Biochemist: Which surface of the target does this 82-residue minibinder cover? The target is a HigA family addiction module antidote protein from Lactobacillaceae, possibly a single domain of it.

Target sequence: MAKIPLPTIGEILQEEFMIPLSISPVALSKETTISLEQIDHILHNKLIINADISQQLGQVFHVSDNYFLKLQKDINNRKW

Starting binder: MTEEERKIALELLDYFEKEYDFEEFLRAMKEKGYAEEFYNHLYFTKFALKEYKETGNEISLKRAYDAFIKFLKEFKELIANQ

The predicted pose of the binder on its target:
Amino acid sequence: MAKIPLPTIGEILQEEFMIPLSISPVALSKETTISLEQIDHILHNKLIINADISQQLGQVFHVSDNYFLKLQKDINNRKW
Amino acid sequence: MTEEERKIALELLDYFEKEYDFEEFLRAMKEKGYAEEFYNHLYFTKFALKEYKETGNEISLKRAYDAFIKFLKEFKELIANQ
């Protein structure tokens, strides 16, 4: 379990983006208009990433505006 | 990202686009009972490489490389335990 990332958007955001760049949830909230509570919900798969959130995450992590929307959609389709 | 890492990631991009039968590999792994876990690692690798190709963003390329290395480490451990 710990060696294989779970196929959730929150885990990918944390393990593939935030941790490697040393960006904490608090730092992420300060760089965006996304509240710390919203970030916590995204990381625990309690909030669906919308276009505005995806754009802001893309700016922080230097990927396209729709990167996290596309990633979220692909992951959700794969769980089935 | 080192130049060596970048070269490897670009070879992976070319491989996934032209020669790699990703679905056939996953089908074989599913028959062995491991496809879901490895699919997620390879899936993110493929997704990030595609995003690099569409945007030219080097950060997406680095993330694809890192995910592929995670896949290789877990795949090697799986094979060693078989």

Structural biologist: A largely helical surface, where the target's Ile12, Phe17, Tyr67 and Leu71 lie among the charged Glu16, Lys70 and Asp74. The binder covers it with its third and fourth helices. Every structure and outcome here is computed, and none is measured.

Biochemist: Were the binder to carry glutamate in place of Lys30, how would it fare?

Structural biologist: Likely better, and this becomes the current lead. The lysine, in helix 2, has no lasting target contact, and glutamate only grazes the target's Ala2. Reversing the charge may suit the target's nearby Lys3. The binder's Tyr43 also trades the target's Asp74 and Arg78 for the nonpolar Leu6 and Ile12.

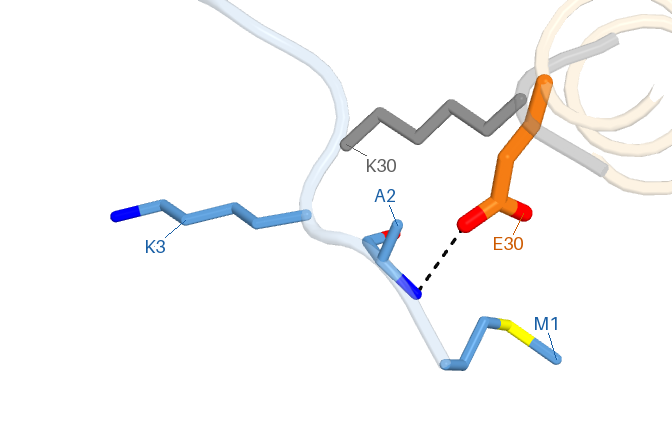
Glutamate in place of Lys30 near target Met1, Ala2 and Lys3, with the old side chain gray, the new orange and target residues blue. Throughout, dashed lines are the polar contacts of just the one model drawn; a bond that most other predictions lack is treated as absent in the text.

Biochemist: Does threonine in place of Tyr43 raise, lower or preserve binding?

Structural biologist: It lowers predicted binding sharply. The tyrosine, in helix 3, nestles among the target's Leu6, Pro7, Ile12, Ile75 and Trp80. With threonine the binder cannot be placed reliably, probably because so short a side chain leaves that hydrophobic pocket empty.

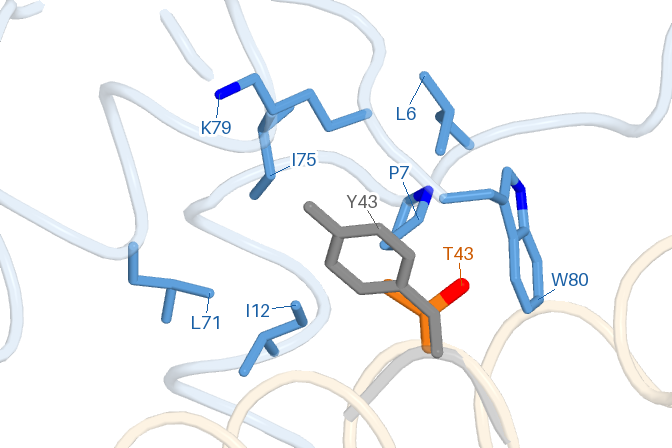
Threonine in place of Tyr43, overlaid near target Leu6, Pro7, Ile12, Ile75 and Trp80.

Biochemist: Does tryptophan in place of Tyr43 make the binder stick better?

Structural biologist: Yes, predicted binding improves greatly, making this the current lead. Tryptophan keeps the tyrosine's partners, adds the target's Leu71 and Asp74, and hydrogen bonds to the backbone of its Lys79. The larger ring seems to fill the pocket better while offering a well-placed NH.

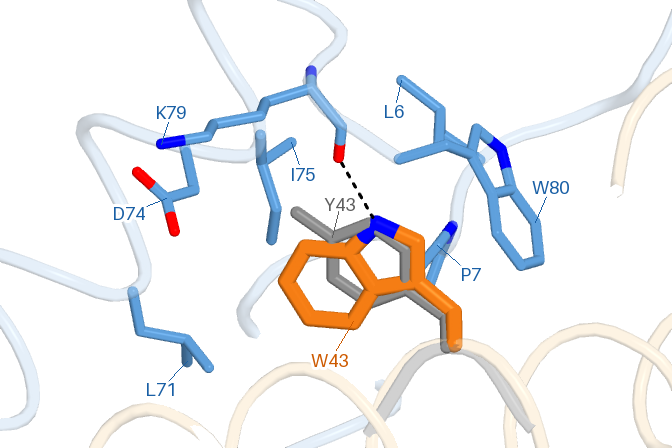
Tryptophan in place of Tyr43 among target Pro7, Leu71, Asp74, Lys79 and Trp80.

Biochemist: Do methionine in place of Trp43 and aspartate in place of Glu54 give the target a stronger partner?

Structural biologist: No, a far weaker one is predicted, with no dependable bound arrangement. Methionine lacks tryptophan's broad ring and hydrogen bond donor. The binder's Glu54 only brushes the target's Lys70, so I suspect position 43, though the two effects are not separated.

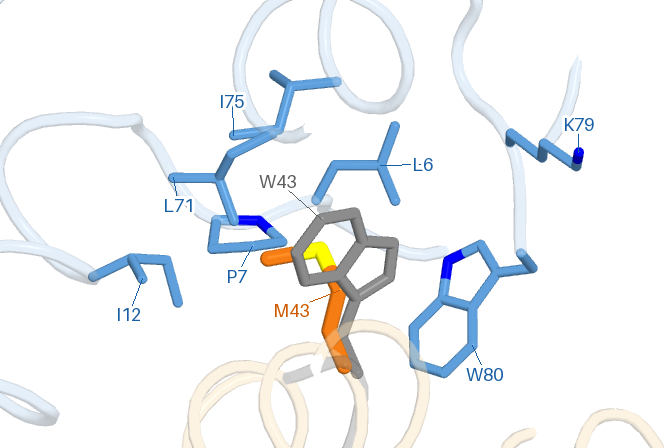
Methionine in place of Trp43, overlaid near target Pro7, Ile12, Leu71 and Trp80.

Biochemist: So with tyrosine in place of Trp43 and methionine in place of Phe47, does binding go down?

Structural biologist: Yes, it is expected to drop steeply. Tyrosine loses the target's Ile12, Asp74 and the bond to Lys79. The binder's Phe47, one helical turn along, spans the target's Tyr67, Lys70, Leu71 and Asp74, whereas methionine reaches only Leu71. Both losses could contribute.

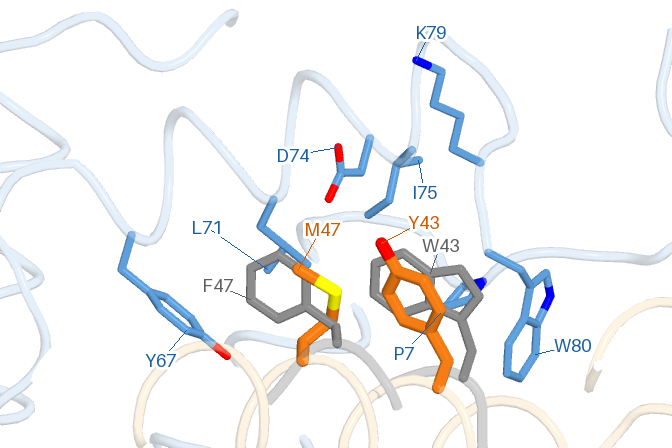
Tyrosine in place of Trp43 and methionine in place of Phe47 near target Tyr67, Leu71, Asp74 and Trp80.

Biochemist: How would a design fare with glutamate in place of Phe44 and isoleucine in place of Glu51?

Structural biologist: Likely far worse, and its placement is uncertain. In helix 3, Phe44 rests against the target's Ile12, Glu16 and Phe17, an oily and partly acidic setting ill suited to glutamate. Isoleucine, meanwhile, cannot keep Glu51's salt bridge to the target's Lys70. Either could be responsible.

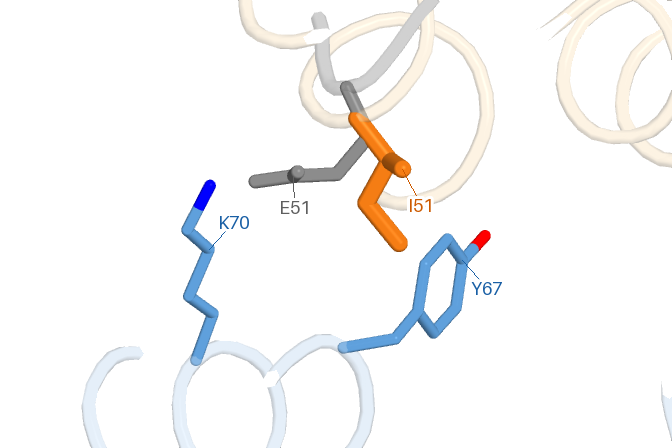
Isoleucine in place of Glu51, overlaid near target Tyr67 and Lys70.

Biochemist: Does phenylalanine in place of Tyr39 raise, lower or preserve binding?

Structural biologist: It preserves predicted binding, so the current lead keeps tyrosine. Either ring at this loop position meets the target's Pro5, and phenylalanine adds Ile4. The hydroxyl appears dispensable.

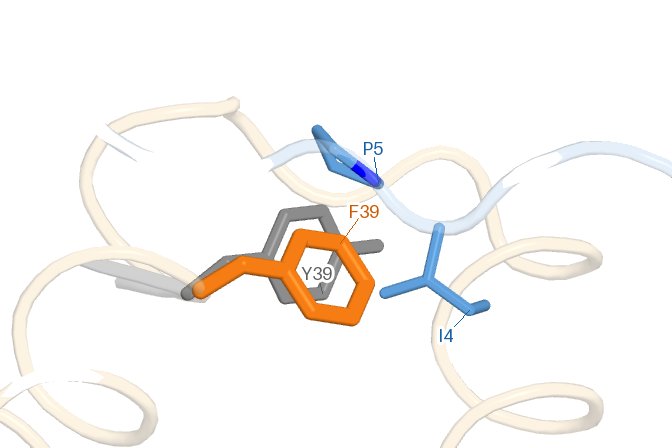
Phenylalanine in place of Tyr39 beside target Ile4 and Pro5.

Biochemist: Does methionine in place of Phe47, by itself, make the binder stick better?

Structural biologist: No, modelled binding is much worse, and no trustworthy complex emerges even with the binder's Trp43 present. A flexible chain apparently cannot replace the flat ring lying across the target's Tyr67, Lys70, Leu71 and Asp74.

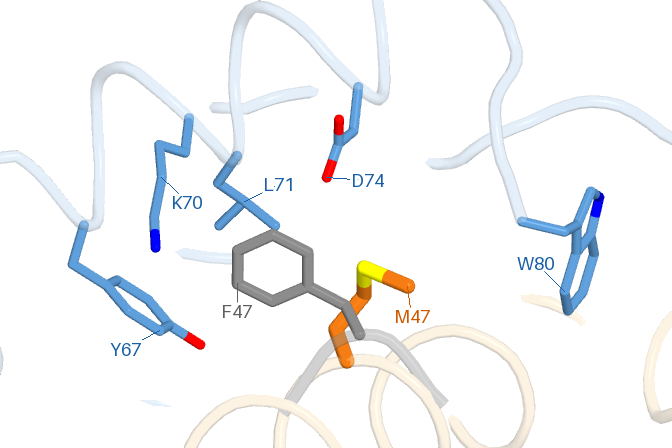
Methionine in place of Phe47 near target Tyr67, Lys70, Leu71 and Asp74.

Biochemist: Does isoleucine in place of the binder's own Lys70 make a stronger partner?

Structural biologist: No, an equivalent one is predicted, and lysine stays. From helix 4 it forms a salt bridge with the target's Glu16 and a hydrogen bond to the Glu15 backbone. Isoleucine gives up both, suggesting that they add little, perhaps because water competes for them.

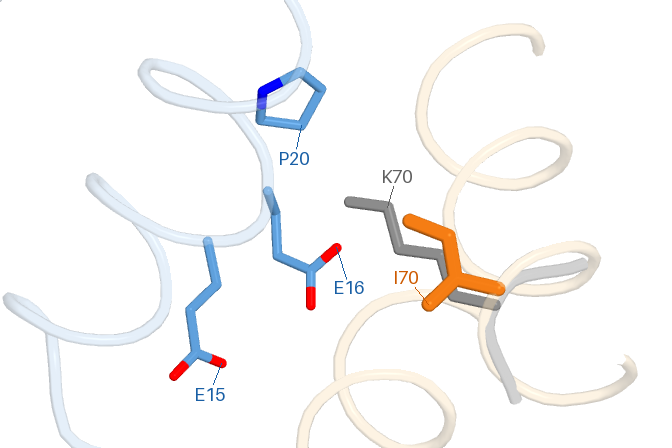
Isoleucine in place of binder Lys70 near target Glu15, Glu16 and Pro20.

Biochemist: If I introduce phenylalanine in place of Glu37 and aspartate in place of Ser60, does binding go down?

Structural biologist: No, predicted binding goes up, and both enter the current lead. The loop residue Glu37 sits near the target's Glu15, so phenylalanine may relieve repulsion despite making no consistent contact. In helix 4, aspartate loses serine's hydrogen bond to the target's Tyr67 and only skims that residue and Val63. Neither substitution can take sole credit.

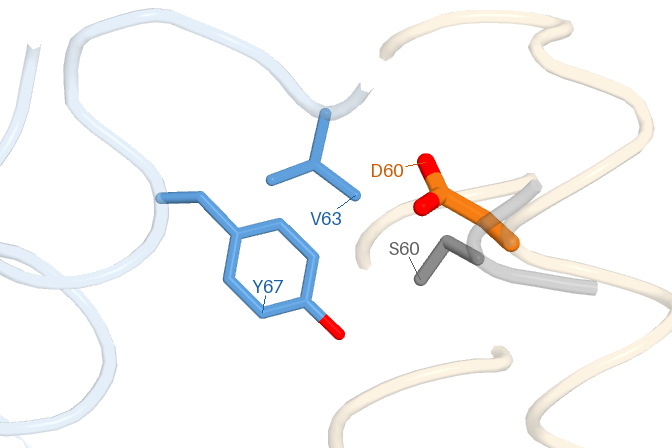
Aspartate in place of Ser60 near target Val63 and Tyr67.

Biochemist: Were the binder to carry leucine in place of Phe44, how would it compare?

Structural biologist: Likely far worse than the current lead, with no convincing fit to the target. Leucine is still hydrophobic, so the patch formed by the target's Ile12, Glu16 and Phe17 seems to need the ring's size or flat shape too.

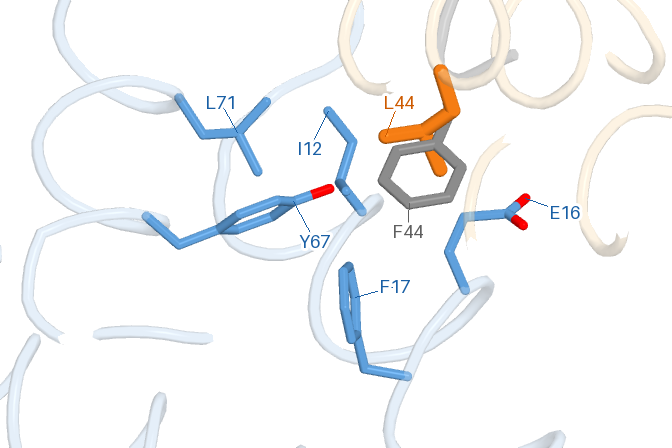
Leucine in place of Phe44 near target Ile12, Glu16 and Phe17.

Biochemist: Do methionine in place of Tyr39 and lysine in place of Glu51 raise, lower or preserve binding?

Structural biologist: They lower computed binding. Lysine still touches the target's Tyr67, but replaces the salt bridge to its Lys70 with two neighboring positive charges. That is a plausible cause, although position 39 also switches from the target's Ile4 to Trp80, and the binder's Glu30 loses a hydrogen bond to the Ile4 backbone.

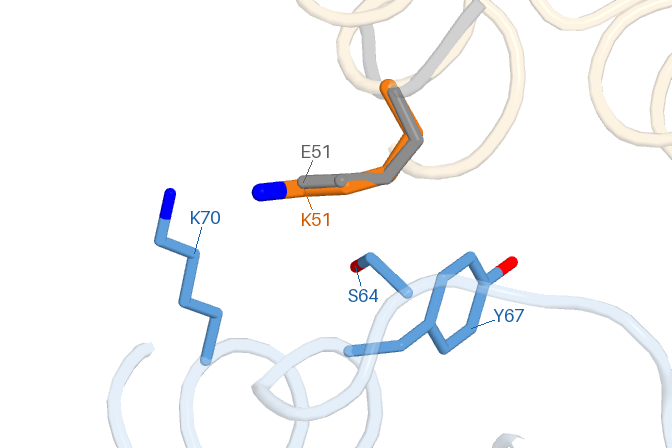
Lysine in place of Glu51 near target Ser64, Tyr67 and Lys70.

Biochemist: Do aspartate in place of Glu23 and asparagine in place of Phe38 make the binder stick better?

Structural biologist: Yes, predicted binding improves, and both join the current lead. Their own contacts don't explain it: position 23, in helix 2, engages nothing consistently, and the loop asparagine makes less contact with the target's Glu15 than phenylalanine does. The benefit may be indirect, as the binder's Glu30 and Glu31 now meet the target's Met1, and binder Ala35 meets target Ala2.

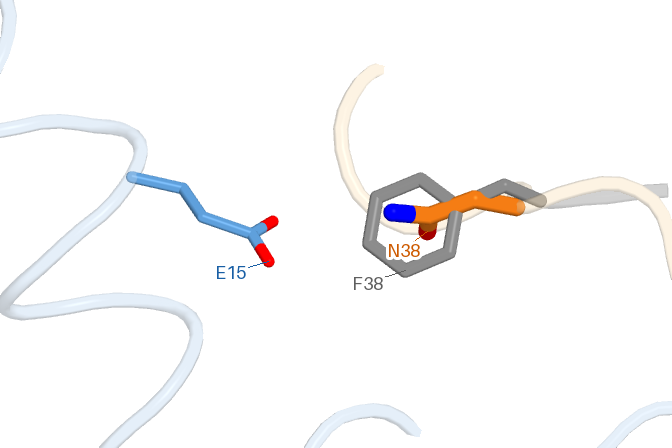
Asparagine in place of Phe38 beside target Glu15.

Biochemist: Do valine in place of Trp43 and tryptophan in place of Phe44 give the target a stronger partner?

Structural biologist: No, a much weaker one is expected. Tryptophan at 44 keeps the phenylalanine's contacts, but valine retains only the target's Pro7 from the whole pocket. A large ring next door apparently cannot compensate, though it may also carry a cost of its own.

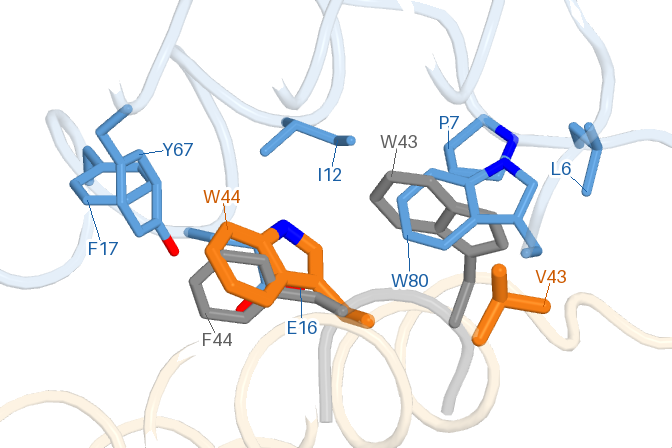
Valine in place of Trp43 and tryptophan in place of Phe44 near target Pro7, Ile12, Phe17 and Trp80.

Biochemist: With tyrosine in place of Leu26, does binding go down?

Structural biologist: No, it is predicted to hold steady, and leucine stays. This helix 2 position keeps the target's Ile4 and exchanges Trp80 for Pro5. The binder's Phe22 and Asp23 gain contact with that same Ile4 while its Glu30 loses it, so the changes may cancel.

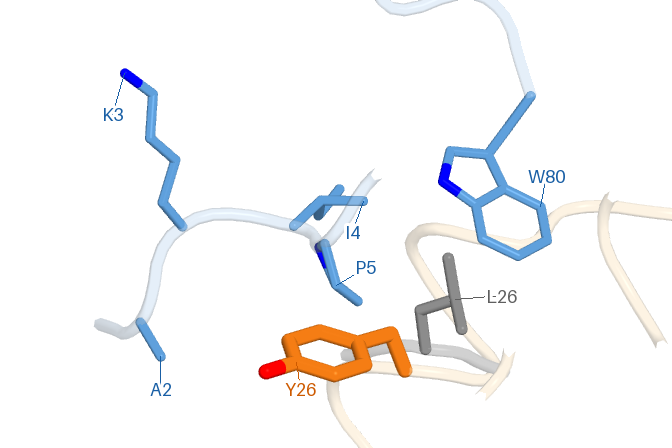
Tyrosine in place of Leu26 near target Ile4, Pro5 and Trp80.

Biochemist: How would the binder fare with tyrosine in place of Trp43 and serine in place of Asp60?

Structural biologist: Likely worse. Tyrosine hydrogen bonds to the target's Asp74 and reaches Arg78, but gives up Ile12, Trp80 and the Lys79 backbone. Position 60 remains at the fringe with either residue, so the smaller ring is the likelier cause.

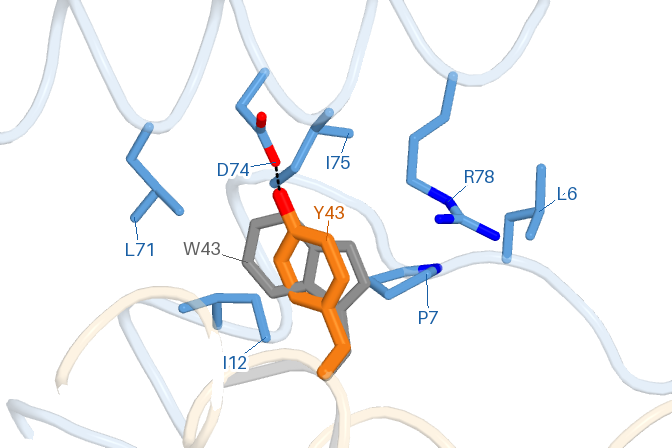
Tyrosine in place of Trp43 near target Pro7, Leu71, Asp74 and Arg78.

Biochemist: And does tyrosine in place of Trp43, with alanine in place of Asp60, raise, lower or preserve binding?

Structural biologist: It lowers predicted binding greatly. Tyrosine again bonds to the target's Asp74 and loses Trp80 and Lys79, while alanine lacks even aspartate's faint contact with the target's Val63 and Tyr67. The steeper fall than with serine hints that position 60 prefers a polar residue, though such light contacts hardly explain it.

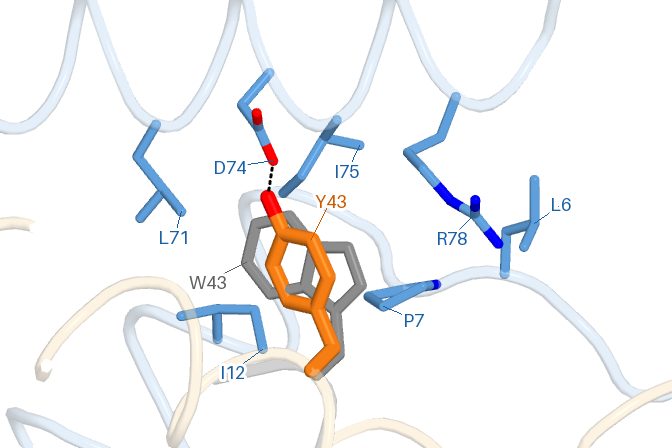
Tyrosine in place of Trp43 near target Ile12, Asp74, Ile75 and Arg78.

Biochemist: Does phenylalanine in place of Glu31 make the binder stick better?

Structural biologist: No, modelled binding stays roughly level, and glutamate is kept. From helix 2 it leans on the target's Met1, which the ring scarcely reaches. That contact at the chain's tip probably matters little.

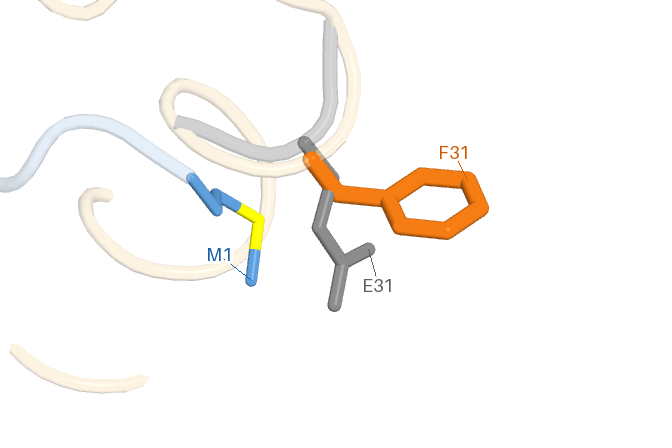
Phenylalanine in place of Glu31 beside target Met1.

Biochemist: Which design ranks best overall?

Structural biologist: The current lead: MTEEERKIALELLDYFEKEYDFDEFLRAMEEKGYAEFNYNHLWFTKFALKEYKETGNEIDLKRAYDAFIKFLKEFKELIANQ

It differs from the start by carrying Asp23, Glu30, Phe37, Asn38, Trp43 and Asp60. Its predicted binding is far better, and its interface is modelled with confidence.

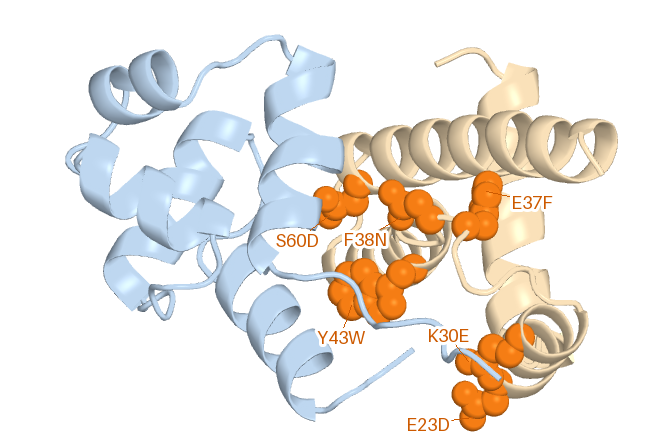
The final complex, with the target pale blue, the binder pale orange and side chains that differ from the start as orange spheres.

Biochemist: What does this target want from a binder?

Structural biologist: The predictions favor an aromatic core on helix 3. Tryptophan at 43 fills the pocket between the target's Pro7, Ile12, Leu71, Ile75 and Trp80 and bonds to the Lys79 backbone. Phenylalanine at 44 covers the target's Ile12 and Phe17, and another at 47 covers its Tyr67 and Leu71.

Around that core, they favor glutamate at 30, which in the best design forms a salt bridge with the target's Lys3. Paired substitutions point more tentatively to glutamate at 51 facing the target's Lys70, no acid at 37 beside its Glu15, and a polar residue at 60. Binder positions 26, 31, 39 and 70 each tolerate a substitution. Above all, the predictions argue against smaller side chains at 43, 44 and 47, even hydrophobic ones.